Mutating a minibinder against bacterial ATPase P

The target was bacterial ATPase P, possibly a single domain of it: MIAINIPGFKSIQATRLVLDYNGTLAIDGLLIPGVKELLDSLAGNMEIHVITADTFRKAEDELRNIECTIVVLTGENQANKKADCISKLGAEKVIAVGNGRNDALMLKNAALGIAVIQQEGASKEAVLNADIICNDIKDALELMQKPLRLIATLRN

The starting minibinder was: MTERERRLEEILRRLEEYRKVQKERKKERKKAGYKGATYSDELFFYMLYESGEITKEELAELLANN

Backbone model:
């Protein structure tokens, strides 16, 4: 669990980390180097959920040695489906990370939303609806272990 | 109980077996030295839909309620 009081923003008690796969954890379907180690370090105190549209096991191959739950969401209305996913988990207990237009609603509704701007870019909707913007997924994941960075960024 | 309700109850019983399989896969992988990713319920429902066992409307209901 990540428990943090951010003055002027809110108190966060998150037990779930919800991450989009492509554009966030992965580039061209391959997990970004260094991400596995950071997810391993978080798995002890966070339930990790990875959202993918991939039913063909490519994400499973990359994630097979990571303790996580793969959430397969396919078809239309992806933004609503992702938001529904975090609602079922308890959105107030969720830290969400994404980059795409269809991540924007879950980033807005989560207890903490993080947009990452990497090789695939980030949509303006994801950026505008996130609480924090990072240039690297590894920095975003490290924030989960560096509460003073979160406080310094978000406090008023 | 309607025939539709009976079918949905059977699907939920099969979901419990699917969940048990995910747990057993995780245990077997840990014994073999893997941490092992598992799947949530959504994949099970999509596979039923793609196979023709449930309608699009039933898929939406199952996803909403589980």
């Amino acid at each position: 669990m990540i428990a943090i009081n951010i003055p002027g923003f809110k108190s966060i008690q998150a037990t779930r980390l919800v991450l989009d796969y492509n554009g966030t954890l992965a580039i061209d379907g391959l997990l970004i180097p260094g991400v596995k180690e950071l997810l391993d370090s978080l798995a002890g105190n966070m339930e990790i959920h990875v959202i993918t549209a991939d039913t063909f096991r490519k994400a499973e191959d990359e994630l097979r040695n990571i303790e996580c739950t793969i959430v397969v969401l396919t078809g239309e209305n992806q933004a609503n489906k992702k938001a529904d996913c975090i609602s079922k988990l308890g959105a107030e207990k969720v830290i969400a990370v994404g980059n795409g237009r269809n991540d924007a609603l879950m980033l807005k509704n989560a207890a903490l939303g993080i947009a990452v701007i990497q090789q695939e870019g980030a949509s303006k909707e994801a950026v505008l609806n996130a609480d924090i913007i990072c240039n690297d997924i590894k920095d975003a994941l490290e924030l989960m272990q560096k509460p003073l960075r979160l406080i310094a960024t978000l406090r008023n | 109980m309607t025939e539709r309700e009976r079918r949905l109850e059977e699907i939920l019983r099969r979901l419990e077996e699917y969940r048990k399989v995910q747990k057993e896969r995780k245990k077997e992988r840990k014994k073999a030295g893997y941490k092992g990713a598992t799947y949530s319920d959504e994949l099970f429902f999509y596979m039923l839909y793609e196979s023709g066992e449930i309608t699009k409307e039933e898929l939406a209901e199952l996803l909403a309620n589980n």

Every structure and outcome here was computed from models of the interface, and none was measured.

Grafting threonine in place of Glu42 onto the starting binder improved its predicted grip. The original had no reliable binding pose, whereas Thr42, in helix 2, hydrogen bonded to the backbone of target Val72. A short hydroxyl side chain probably suited that strand better than a long acidic one. This mutant became the template, the design to beat.

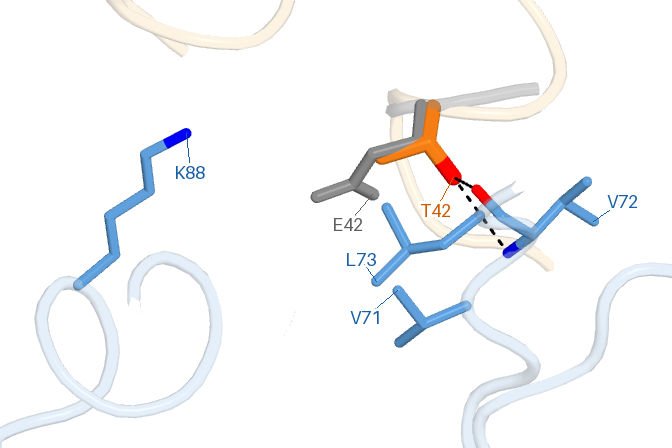
Threonine (orange) in place of Glu42 (gray), with target Val71, Val72, Leu73 and Lys88 in blue. Dashes in these pictures mark polar contacts in a single prediction; the text counts only contacts that most of the models share.

The binder bearing alanine in place of Leu43 was predicted to underperform the template. This helix 2 leucine had rested against target Val72, and trimming it left no dependable pose, perhaps through lost hydrophobic contact. Leucine stayed.

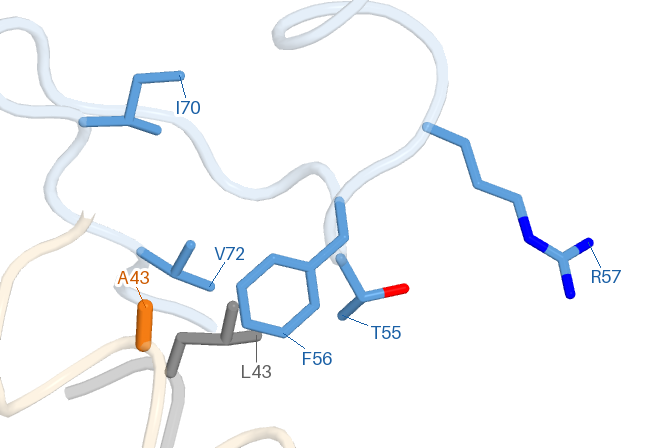
Alanine in place of Leu43, near target Phe56, Ile70 and Val72.

Serine in place of Tyr34, histidine in place of Tyr46 and aspartate in place of Asn65 were evaluated together, and the computed call was neutral. Loop position 34 let go of target Asn65, while His46 kept contact with target Thr74 but lost Val72, Leu73 and a backbone hydrogen bond. Why these losses cost so little was unclear. The template stood.

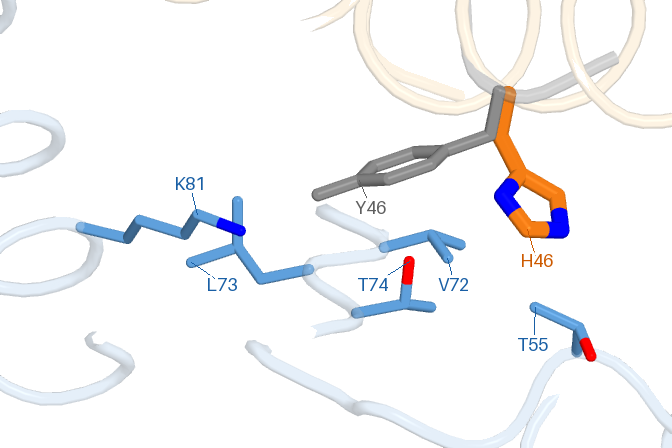
Histidine in place of Tyr46, near target Val72, Leu73 and Thr74.

Adding alanine in place of Glu28 and tyrosine in place of Leu63 tightened the modelled grip, and both were kept. From helix 3, Tyr63 lay against target Thr74 and hydrogen bonded to the Val72 backbone. Position 28 had no lasting contact, making tyrosine the likelier contributor, though neither mutation was tested alone.

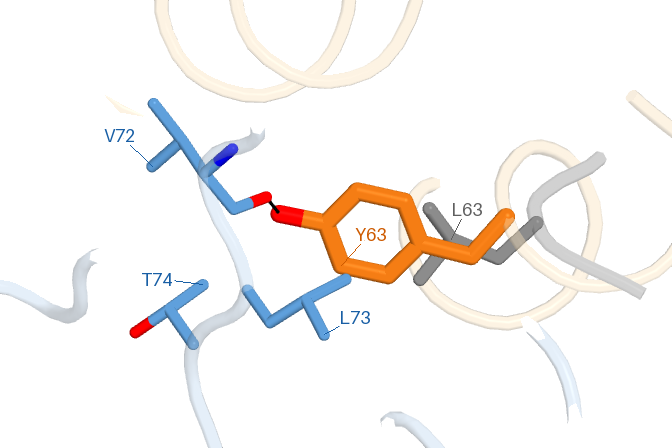
Tyrosine in place of Leu63, near target Val72, Leu73 and Thr74.

The mutant with valine in place of Thr42 fell far below the template in the predictions and was dropped. No reliable pose remained. Valine is about threonine's size but has a methyl for its hydroxyl, which suggested that the hydrogen bond to target Val72 mattered greatly.

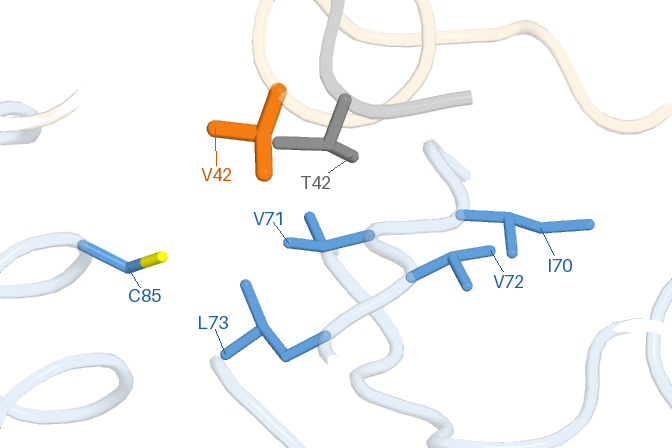
Valine in place of Thr42, near target Val71, Val72 and Leu73.

For arginine in place of Lys30, alanine in place of Leu43 and glutamate in place of Ala60, the prediction was favorable, and all were carried forward. Binder Glu60, in helix 3, formed a salt bridge with target Lys81. Arg30 made no lasting contact, and Ala43 only grazed target Ile70 and Val72. Since that alanine had hurt on its own earlier, the bridge may have outweighed the lost packing.

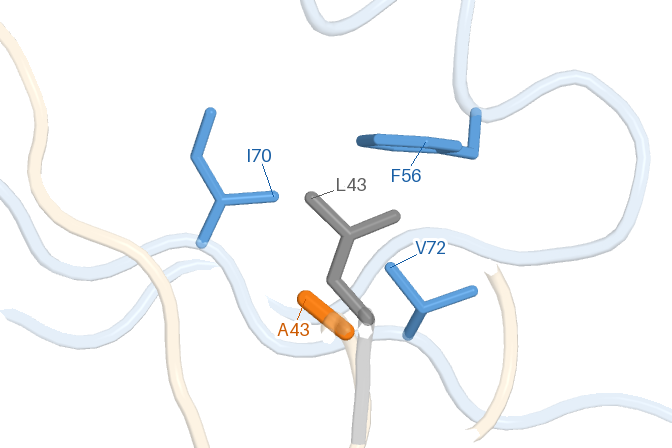
Alanine in place of Leu43, beside target Phe56, Ile70 and Val72.

Putting glutamate in place of Tyr39 and methionine in place of Leu59 greatly loosened the predicted grip, so neither was kept. No dependable pose survived. Loop residue Tyr39 had nestled against target Phe56, Glu60 and Ile70, hydrogen bonding to that glutamate, while Leu59 only brushed target Thr74. Repulsion between the new acid and target Glu60 was a plausible cause.

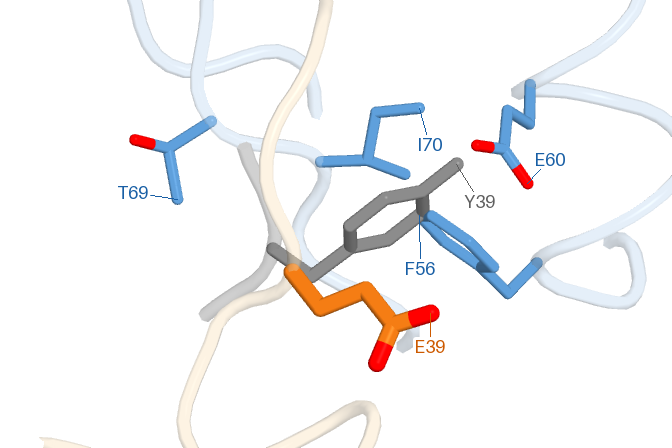
Glutamate in place of Tyr39, near target Phe56, Glu60 and Ile70.

The binder carrying methionine in place of Tyr46 was computed to trail the template and was discarded. Methionine still touched target Phe56, Val72 and Thr74, but binder Thr42 and Tyr63 lost contact with target Leu73, and Tyr63 lost its bond to the Thr74 backbone. A rigid ring may have seated those neighbors better.

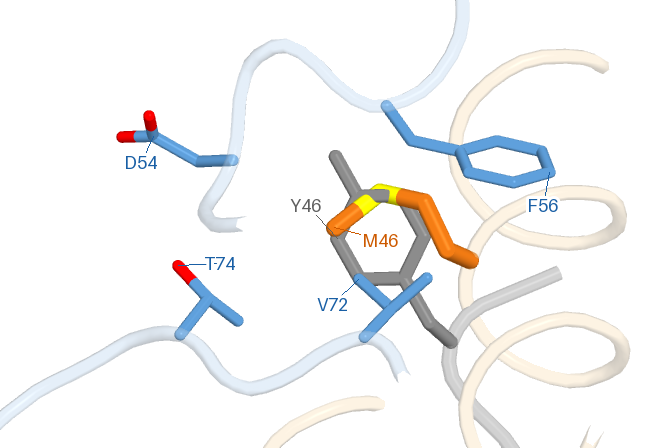
Methionine in place of Tyr46, near target Phe56, Val72 and Thr74.

Arginine in place of Lys26, glycine in place of Arg29 and phenylalanine in place of Tyr39 drew an unfavorable prediction and were set aside. In helix 1, Arg26 took over Arg29's contacts with target Glu67 and Cys68. Phe39 lost target Phe56 and the hydrogen bond to target Glu60. Either the missing hydroxyl or a helix-weakening glycine could have been responsible.

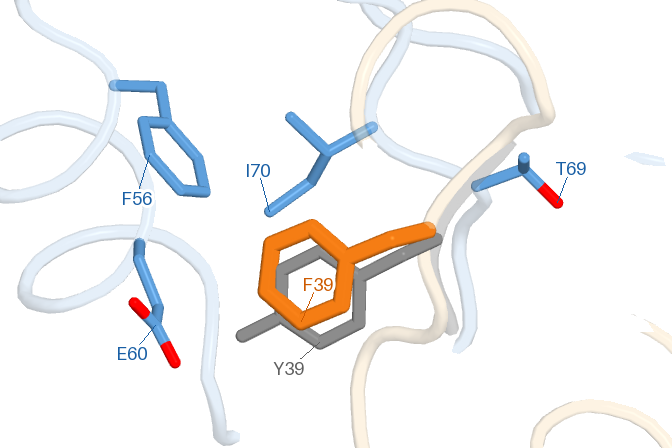
Phenylalanine in place of Tyr39, near target Phe56, Glu60 and Ile70.

Grafting phenylalanine in place of Tyr63 onto the template sharply weakened its modelled hold, so tyrosine stayed. Without the hydroxyl, the bonds to the backbone of target Val72 and Thr74 vanished and the ring merely skimmed them. The hydroxyl apparently held this ring in position.

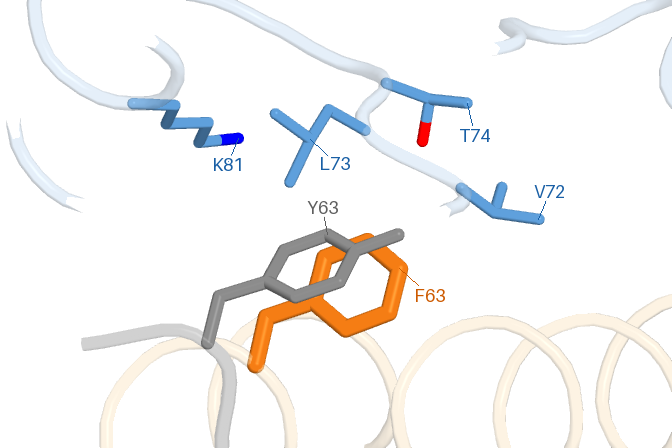
Phenylalanine in place of Tyr63, near target Val72, Leu73 and Thr74.

The mutant bearing glutamate in place of Val21 and proline in place of Ala37 was predicted to outperform the template, and replaced it. Pro37 gave up backbone hydrogen bonds to target Arg64 and Ile66 but added Cys68 to its packing against Arg64 and Ile70. Proline may have stiffened the loop, although Glu21, with no lasting target contact, could have helped indirectly.

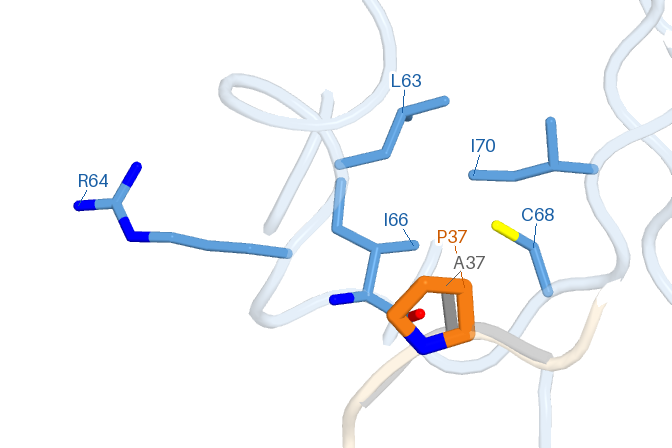
Proline in place of Ala37, near target Arg64, Cys68 and Ile70.

Phenylalanine in place of Tyr18 was evaluated alone, and the computed call was favorable, so it was kept. Neither side chain at this helix 1 position engaged the target steadily, leaving the gain unexplained by contacts.

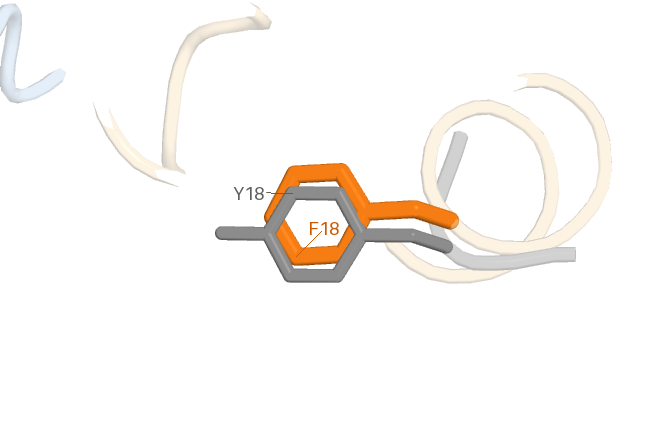
Phenylalanine in place of Tyr18, with no target residue close enough to draw.

Introducing arginine in place of Tyr39 and histidine in place of Asn66 left the predicted grip about the same, and the template stood. Arg39 kept target Phe56 and formed a salt bridge with target Glu60, perhaps offset by losing Ile70 and approaching the positively charged target Arg57. Terminal His66 preserved a backbone hydrogen bond to target Lys88.

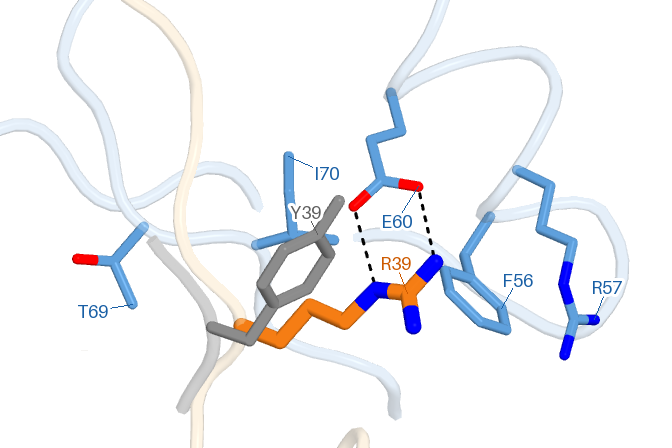
Arginine in place of Tyr39, near target Phe56, Arg57 and Glu60.

The binder with phenylalanine in place of Leu12 and lysine in place of Arg13 performed like the template in the models. Both helix 1 positions lacked lasting target contacts before and after, and neither mutation was kept.

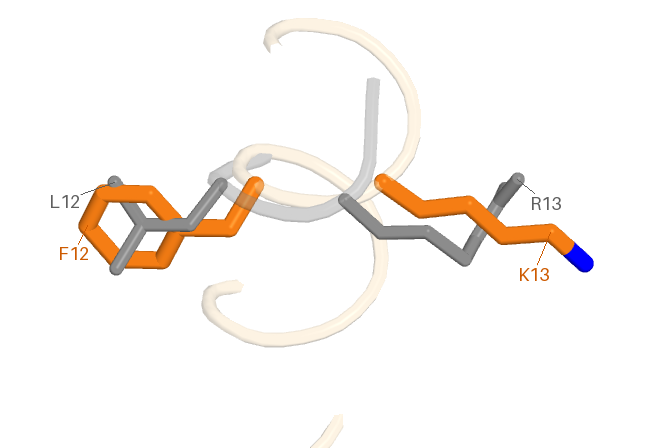
Phenylalanine in place of Leu12 and lysine in place of Arg13, with no target residue nearby.

For alanine in place of Lys27 and glutamate in place of Lys56, the prediction was neutral, and the pair was left out. Neither position, in helices 1 and 3 respectively, engaged the target. A salt bridge appeared between binder Arg30 and target Glu67 without evident benefit.

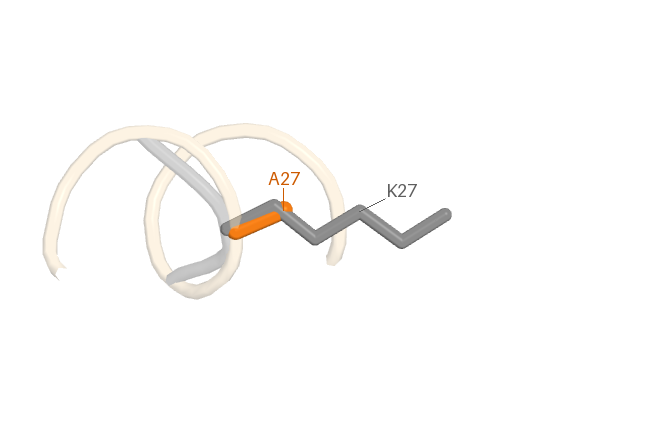
Alanine in place of Lys27, with no target residue nearby.

Adding asparagine in place of Gly36 and serine in place of Tyr63 hardly altered the modelled grip, and the template stayed. Ser63 lost tyrosine's hydrogen bonds to target Val72 and Thr74, so the tolerance was surprising after phenylalanine. The loop may have compensated: Asn36 only grazed the target, but binder Lys35 gained a salt bridge to target Asp40, and Thr38 a hydrogen bond to target Cys68.

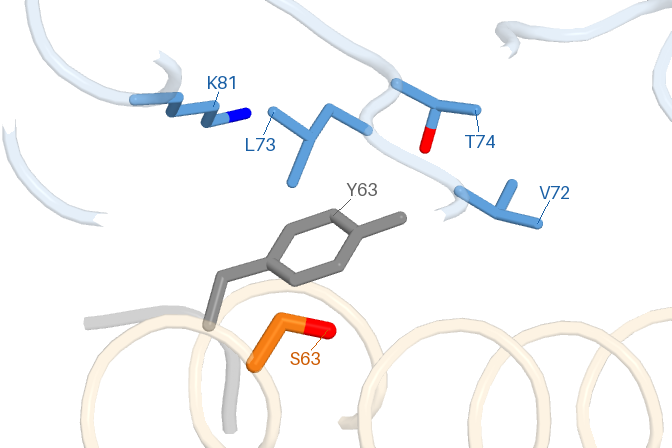
Serine in place of Tyr63, near target Val72, Leu73, Thr74 and Lys81.

The mutant bearing isoleucine in place of Arg25, asparagine in place of Ser51 and glutamate in place of Lys56 beat the template in the predictions and succeeded it. None of these helical positions steadily touched the target. Binder Arg30 took over from Arg29 in pairing with target Glu67, and Lys35 met target Asp40, but these shifts gave no clear explanation.

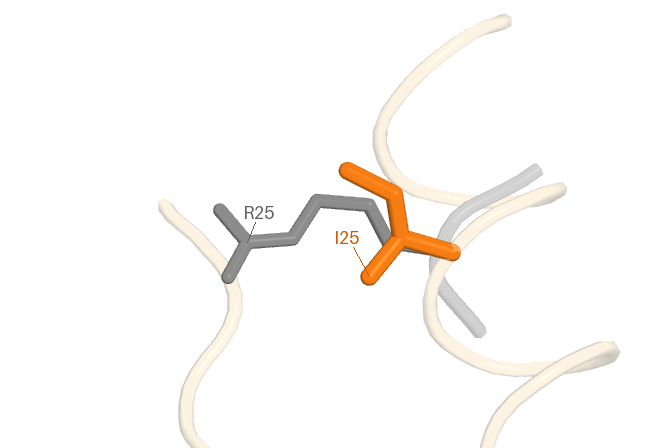
Isoleucine in place of Arg25, with no target residue nearby.

Asparagine in place of Tyr39 and methionine in place of Tyr46 received a strongly unfavorable prediction and were rejected. Asn39 still hydrogen bonded to target Glu60 but lost Ile70, and Met46 lost target Phe56. Methionine had already hurt alone, and removing both rings probably compounded the damage.

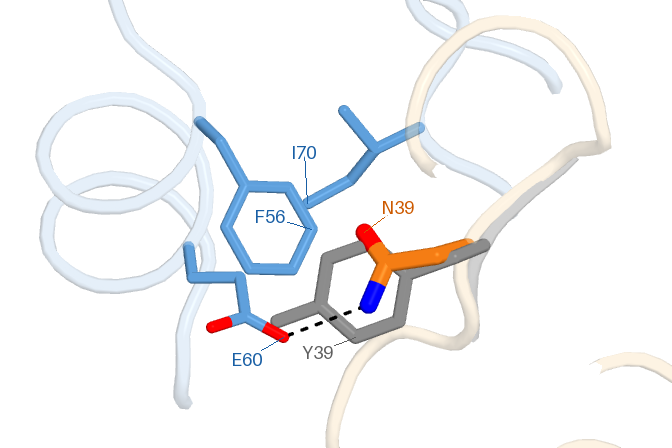
Asparagine in place of Tyr39, near target Phe56, Glu60 and Ile70.

The best design carried Phe18, Glu21, Ile25, Ala28, Arg30, Pro37, Thr42, Ala43, Asn51, Glu56, Glu60 and Tyr63. It had a confidently modelled interface and was predicted to do far better than the start.

Its sequence was: MTERERRLEEILRRLEEFRKEQKEIKKARRKAGYKGPTYSDTAFFYMLYENGEITEEELEELYANN

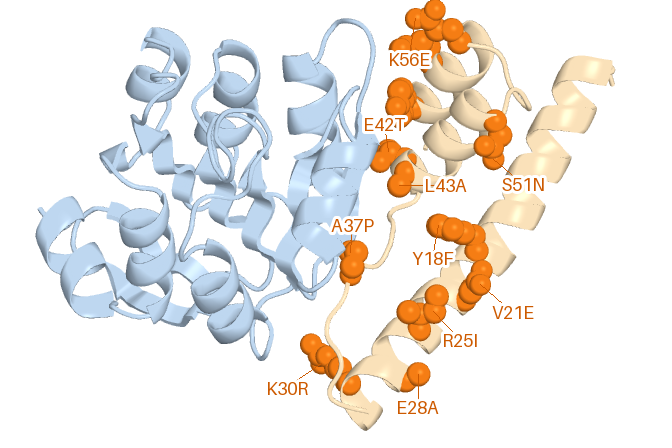
The final complex, with the target pale blue, the binder pale orange and the mutated side chains as orange spheres.

Overall, the predictions favored a binder that hydrogen bonded to the target backbone from Cys68 to Thr74, through loop residues Thr38 and Ser40 and the hydroxyls of Thr42 and Tyr63. Hydroxyl-free lookalikes at 42 and 63 were the clearest things to avoid, although serine at 63 was tolerated alongside a loop mutation.

At binder position 39, the models preferred a large side chain able to touch target Phe56 and bond to target Glu60. Tyrosine or arginine served, while mutants containing glutamate, phenylalanine or asparagine lost ground, always in company with other mutations. At 46, they preferred tyrosine over methionine against target Phe56, Val72 and Thr74, with histidine tolerated in combination. Proline at 37 and an acid at 60 facing target Lys81 appeared in favored mutants but were never isolated. Some predicted gains came from positions without steady target contact, such as Phe18, so the rest of the binder deserved attention too.